The starting design is a helical minibinder of 92 residues, set against a DhaL domain-containing protein from Subtercola. Its fourth helix supplies most of the interface, lying across target helices and loops, while helices 2 and 3 each reach a target loop.

Target sequence: MVVDACTSWQSSLSQDAATFPATQAQAAQSAAGAASSDSVWQPLASDMAELVALAGDTSSEGMAKGQELFTDLSTRCGEIGVTVSAG

Starting design: SREEEEIRRRVLEIVREYVERPDPEKALEIIDELIALLKRLDPDFMKEVFLEAVEILKRAAEEDPGKAEDIEAFLKPFAAYFNLVDNARLFQ

Structure prediction before any mutation:
Amino acid sequence: MVVDACTSWQSSLSQDAATFPATQAQAAQSAAGAASSDSVWQPLASDMAELVALAGDTSSEGMAKGQELFTDLSTRCGEIGVTVSAG
Amino acid sequence: SREEEEIRRRVLEIVREYVERPDPEKALEIIDELIALLKRLDPDFMKEVFLEAVEILKRAAEEDPGKAEDIEAFLKPFAAYFNLVDNARLFQ
Repeated sequence: MVVDACTSWQSSLSQDAATFPATQAQAAQSAAGAASSDSVWQPLASDMAELVALAGDTSSEGMAKGQELFTDLSTRCGEIGVTVSAG
Repeated sequence: SREEEEIRRRVLEIVREYVERPDPEKALEIIDELIALLKRLDPDFMKEVFLEAVEILKRAAEEDPGKAEDIEAFLKPFAAYFNLVDNARLFQ
């Protein structure tokens, strides 16, 4: 479930405007499911949920927070073997 | 560079045309076009041009309440896609 969450999020980075939001929402749901089974995954689940919620925020604070969350998400997915990059 | 300045002018032209005649049915296609253009820019300049575009959109929504809903409905997914691209470039 957590590998699926990271893989789905990675896939979203190459999708178009019509597609990536649903993919990221699905990834966040997978991470939440993993966190409900093993709380070690709660920080990753929080990263994904918060990024989905911050989508479209144009404030400097929101954009900076999004960058911090994505950096943390990328680090955590990398620790389990999934490279989250646009290609 | 001249190419990057031409891209900036094209991005801002598309945005100004949209605020003049908002079209919800084409919004996502236009956003895809804008993001494709922005991705050709150096990361710092890309962010600079995006913020210029956001300012045009916000001012237009303030100046014309009749268009504000359509403009804000464009701005949100545009910013979401930009933030996705901007964040992803940190890890290339």

On the binder's helix 4, A79 and A80 sit against target G56 and A55, L84 meets the hydrophobic target pair L13 and F20, and N87 lies on target Q67 and F70. All structures and effects described here come from computation, with no experimental measurement behind them.

## P43L and F91A

What happens with P43L in binder helix 3 and F91A at the end of helix 4?

Result: Predicted binding is improved, and both replacements are carried forward. F91 lies against target F70, T71 and S74, whereas alanine reaches only F70. Binder A88 now also meets F70, and binder A80 and N83 gain hydrogen bonds to the backbone of target A55. Removing the ring may let the helix settle closer. Position 43 has no lasting target contact either way, though leucine generally suits a helix better than proline, so either replacement could contribute.

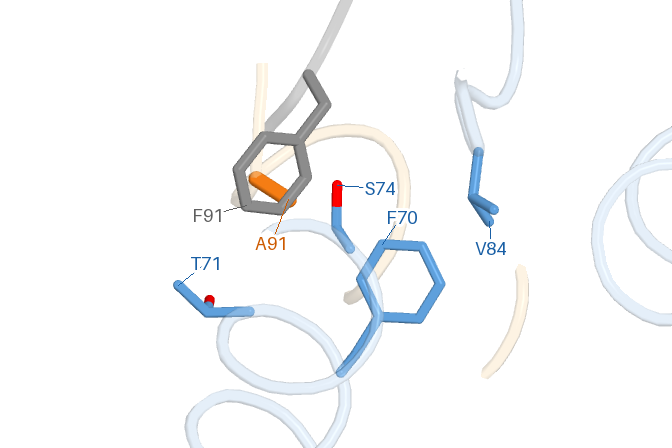
F91A beside target F70, T71, S74 and V84, with the old side chain gray, the new one orange and target residues blue. These views use one predicted model apiece and draw its polar contacts as dashes; the description keeps to bonds found in a majority of the models.

## Y81H

How does Y81H, a smaller ring in helix 4, fare?

Result: This design is inferior by the score and is set aside. Histidine keeps tyrosine's contacts with target D16, A17 and F20 but lacks its hydrogen bond to the Q15 backbone. The shorter reach may be the cost in this setting.

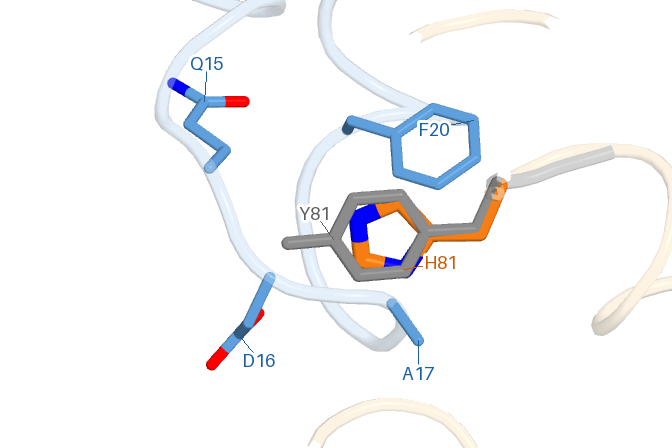
Y81H with target Q15, D16, A17 and F20.

## D86H

Does D86H, which removes a negative charge from helix 4, matter?

Result: Predicted binding is improved, making this the best design so far. Neither side chain holds a steady contact with the target, so the contacts do not explain the gain.

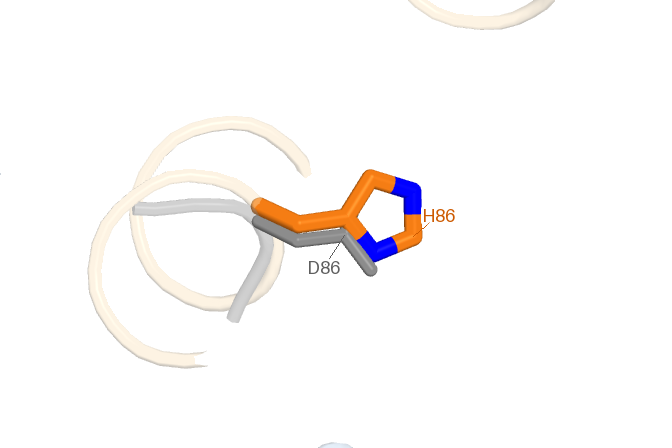
D86H, with no target residue near enough to draw.

## A80V

What does A80V in helix 4 do?

Result: Predicted binding is greatly reduced, so alanine stays. Valine still touches target F20 and A55, but the backbone-to-backbone hydrogen bond with A55 disappears. At target T58, binder F50 takes over from V54. The branched side chain probably shifts how the helix sits.

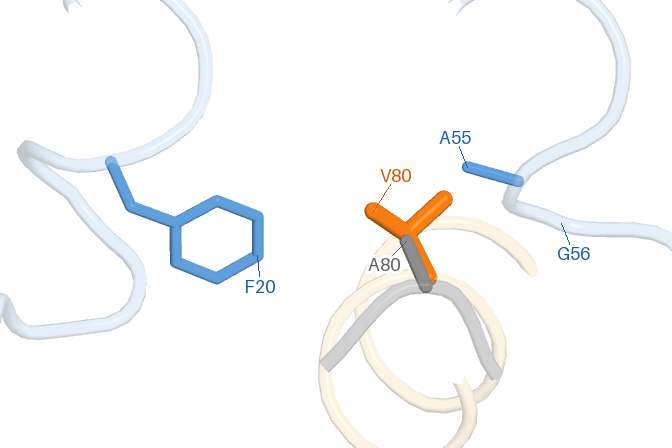
A80V next to target F20, A55 and G56.

## L75H, L84I and Q92M

What follows from L75H and L84I in helix 4, with Q92M at the binder's tip?

Result: The design is far inferior by the score and is dropped. It cannot be placed reliably on the target, so its contacts are unknown. Of the original residues, L84 rests on target L13 and F20 while the other two only graze the surface. That makes L84I a suspect, though an unproven one.

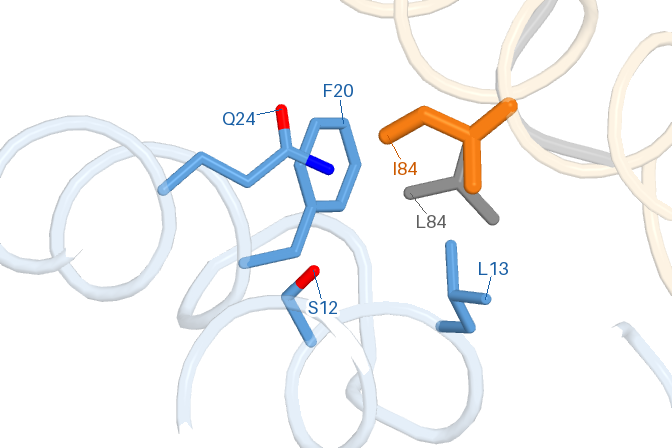
L84I among target S12, L13, F20 and Q24.

## D32W, F50Y and A79L

How do D32W, F50Y and A79L, in helices 2, 3 and 4 respectively, work together?

Result: Predicted binding is sharply reduced, and none is kept. Beforehand, D32 bonds to the backbone of target A17, F50 touches target M63, and A79 sits on target G56. All three grow larger, which could crowd the interface, but no dependable arrangement emerges to show where.

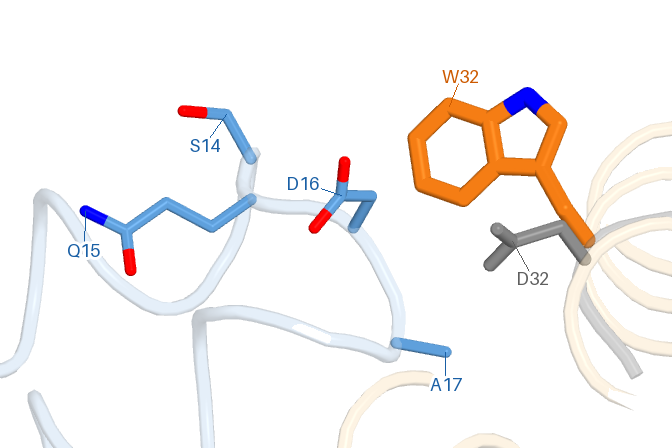
D32W by target S14, Q15, D16 and A17.

## L75F and F82W

What comes of placing larger, aromatic side chains on helix 4 through L75F and F82W?

Result: By the score, this is far inferior to the best design so far. F75 presses on target T58, which leucine only brushes, and W82 stays on target M63. However, binder V54 and K58 lose hold of T58, and binder A80 loses its backbone bond to target A55. The added bulk seems to displace existing contacts.

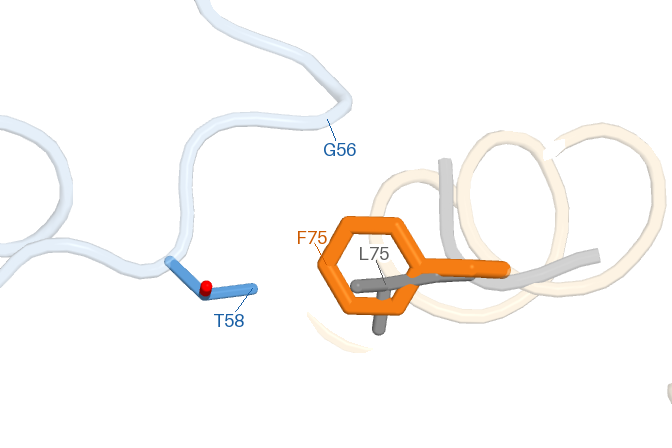
L75F near target G56 and T58.

## F82Y

And if F82Y adds just a hydroxyl to that helix 4 ring?

Result: Predicted binding is essentially unchanged, and phenylalanine stays. Either ring lies on target M63, suggesting that the hydroxyl adds little. Binder A88 gains contact with target L13 and a backbone bond to target A86, which binder Q92 also meets, without evident benefit.

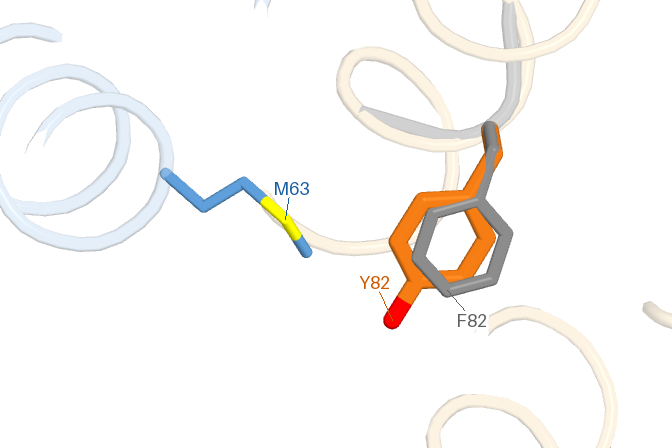
F82Y with target M63.

## L84M and N87F

What is the effect of L84M and N87F, a turn apart on helix 4?

Result: The design is about level by the score, and neither replacement is adopted. Methionine covers target L13 and F20 as leucine does. F87 keeps asparagine's partners, target Q67 and F70, and adds L51, M63 and G66. The wider contact brings no net gain, although the two replacements could be offsetting each other.

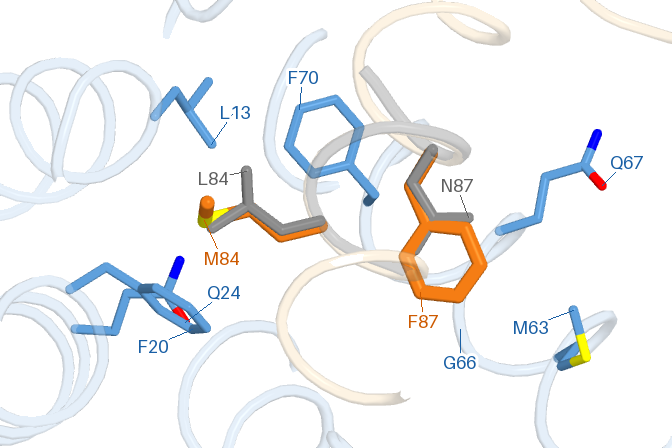
N87F and L84M with target L13, F20, M63, G66, Q67 and F70.

## K58E, Y81H and L90A

How does Y81H do alongside K58E in helix 3 and L90A in helix 4?

Result: Predicted binding is improved, and all three enter the best design so far. Binder position 58 gives up its hydrogen bond to target T58, position 81 gives up its bond to target Q15, and the smaller A90 still touches target Q67. Meanwhile, binder D32 and F50 gain contact with target D16 and T58, respectively. Since Y81H alone is unfavorable, the gain probably comes from its companions or from the changed setting, which now includes binder H86.

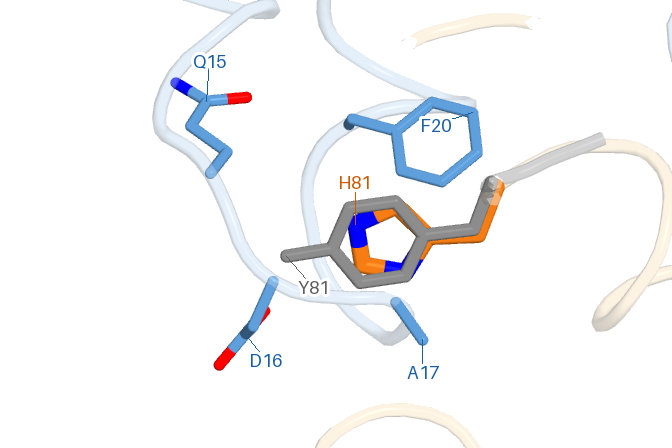
Y81H beside target Q15, D16, A17 and F20.

## A80W, H81F and N87D

Where do A80W, H81F and N87D, all in helix 4, lead?

Result: Predicted binding is reduced, and the set is discarded. W80 reaches target F20 and P21 and hydrogen-bonds to Q24, while F81 keeps histidine's partners. Yet binder positions 80 and 83 lose their bonds to the backbone of target A55, and D87 lacks asparagine's bond to the backbone of target Q67. The new contacts apparently fail to repay those losses.

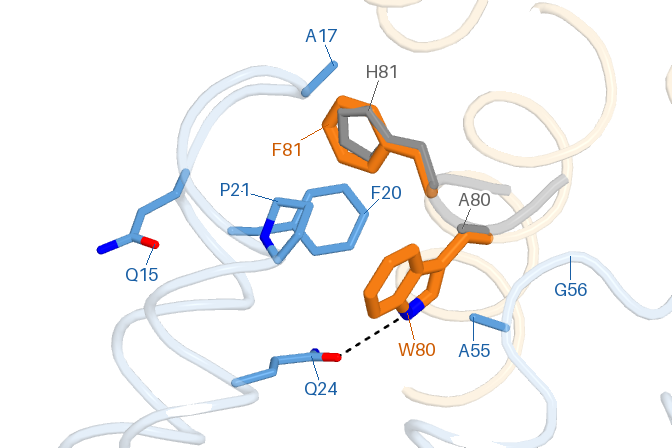
A80W and H81F with target A17, F20, P21, Q24 and A55.

## F50H, E58L and Q92R

What about F50H and E58L in helix 3, plus Q92R at the tip?

Result: This design is inferior by the score and is not kept. F50 spans target T58 and M63, but the smaller, more polar histidine only skims M63. L58 loses glutamate's faint touch on target T58, and R92 loosens from target A86. Binder L75 gains contact with T58, seemingly too little to compensate.

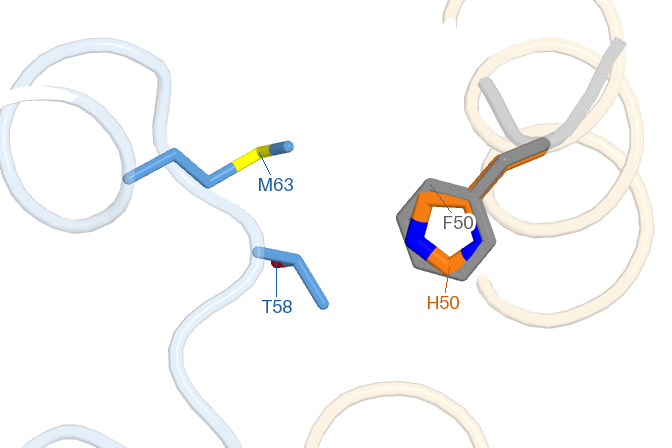
F50H near target T58 and M63.

## L28Q

What happens when L28Q puts a polar side chain on helix 2?

Result: Predicted binding is greatly reduced, so leucine remains. It covers target A17 and A18, whereas glutamine meets only A18. These alanines offer methyl groups, which likely favor a hydrophobic partner over an amide.

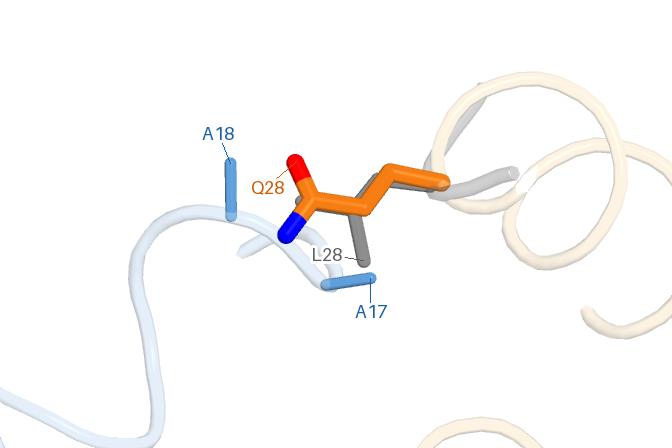
L28Q beside target A17 and A18.

## A79L, N83Q and A90G

How does helix 4 respond to A79L, N83Q and A90G?

Result: The design is far inferior by the score and is left behind. Its placement is too uncertain to assign contacts. Leucine may crowd target G56, the longer glutamine may miss N83's bonds to the backbone of target A55 and D57, and glycine removes the methyl that meets target Q67. These possibilities cannot be separated here.

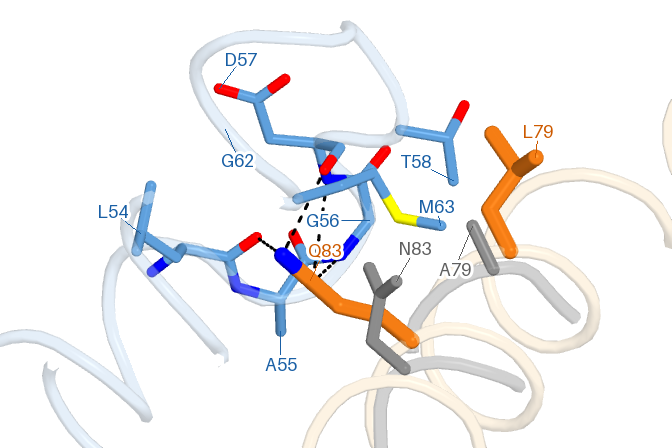
N83Q and A79L with target A55, G56, D57 and T58.

## F50M, E58R and Q92M

What do F50M and E58R in helix 3 do together with the terminal Q92M?

Result: Predicted binding is strongly reduced, and none carries forward. R58 forms a hydrogen bond to target T58 and M92 stays on target A86, but M50 loses phenylalanine's contacts with target T58 and M63. As with F50H, losing the phenyl ring is a plausible cause, though neither design isolates it.

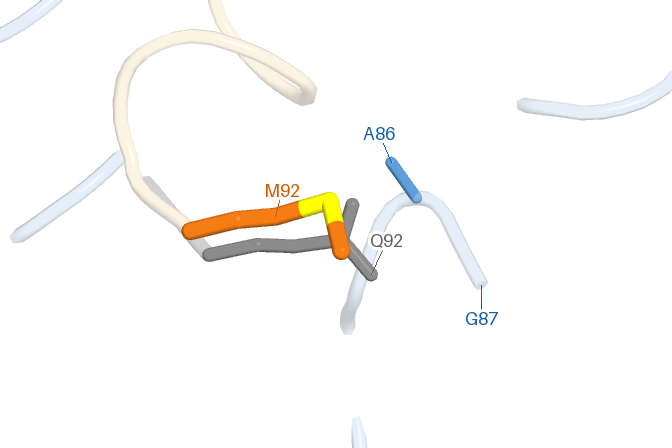
Q92M by target A86 and G87.

## L51I, A79K and L84V

How does L51I in helix 3 combine with A79K and L84V in helix 4?

Result: The combination is far inferior by the score and is dropped. K79 extends from target G56 to T58, V84 retains target L13 and F20, and I51 loses leucine's light touch on target T58 and M63. The end of helix 4 gains contacts, while binder I31, F50 and V54 lose target A17, M63 and T58, respectively. This suggests that helices 2 and 3 tilt away.

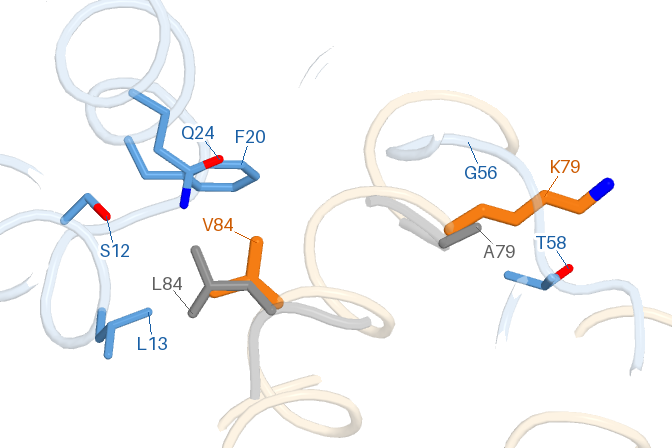
L84V and A79K with target L13, F20, G56 and T58.

## A79K, H81R and L84I

What if A79K is joined by H81R and L84I on the same helix?

Result: Predicted binding is again greatly reduced, and nothing is kept. K79 adds target T58, and I84 adds target Q24. R81 bonds to the backbone of target Q15 but leaves D16 and A17. Binder L28 and I31 also lose A17, and binder F50 loses target M63, so the flanking helices again appear to be displaced.

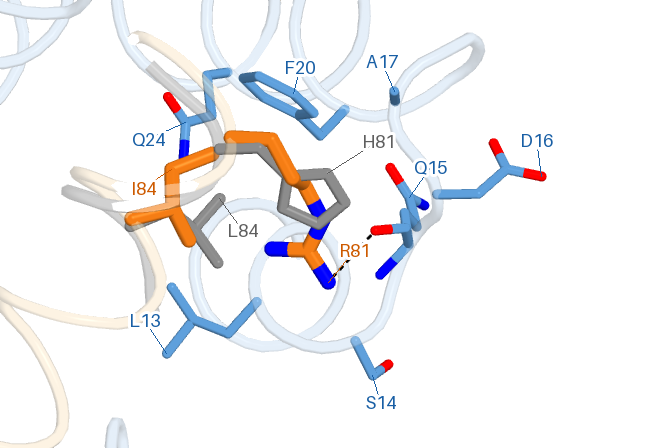
H81R and L84I among target L13, Q15, D16, A17, F20 and Q24.

## A79Y

What does A79Y in helix 4 do on its own?

Result: By the score, it is far inferior to the best design so far. Tyrosine touches target T58 as well as G56, but binder F50 loses T58 and M63, and binder I31 loses target A17. Glycine allows a close approach, and a large residue opposite it probably props the binder away. This also fits the designs containing A79L or A79K.

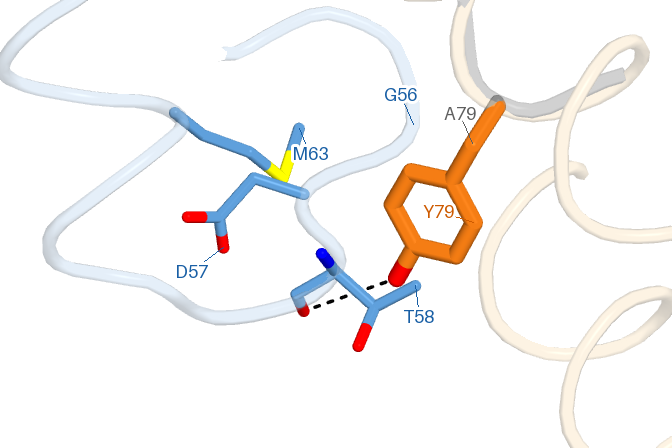
A79Y beside target G56, D57, T58 and M63.

## What the target wants

The best design overall carries P43L, K58E, Y81H, D86H, L90A and F91A. Its predicted binding is greatly improved over the start, and its interface is modelled with confidence.

Final design: SREEEEIRRRVLEIVREYVERPDPEKALEIIDELIALLKRLDLDFMKEVFLEAVEILERAAEEDPGKAEDIEAFLKPFAAHFNLVHNARAAQ

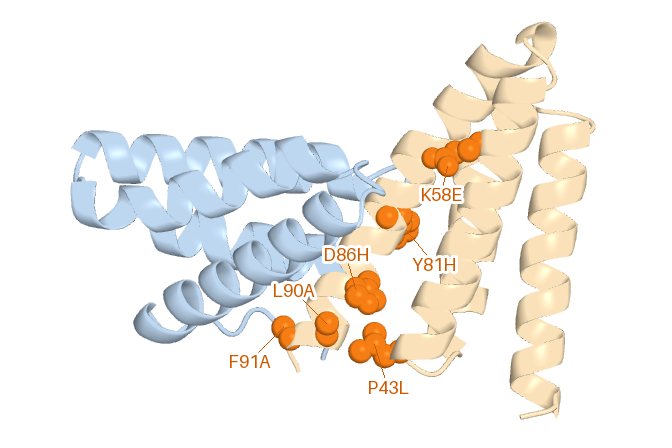
The final complex, with the target pale blue, the binder pale orange and side chains that differ from the start as orange spheres.

The predictions favor a helix seated closely on target A55 to D57, with alanines at binder positions 79 and 80 and an asparagine at 83 bonding to the target backbone. Along that helix, they favor a ring at 81 against target A17 and F20, phenylalanine or tyrosine at 82 on target M63, and leucine, or perhaps methionine, at 84 on target L13 and F20. Near target Q67 and F70, binder N87 serves well and alanines suffice at 90 and 91.

On the flanks, the predictions favor hydrophobic L28 against target A17 and A18, and probably F50 against target T58 and M63. They disfavor polar replacements at those two positions, larger residues at 79 or 80, and possibly isoleucine or valine at 84, which appear only in combinations. Above all, they disfavor extra contacts gained at the expense of the backbone bonds to target A55 or the fit of helices 2 and 3.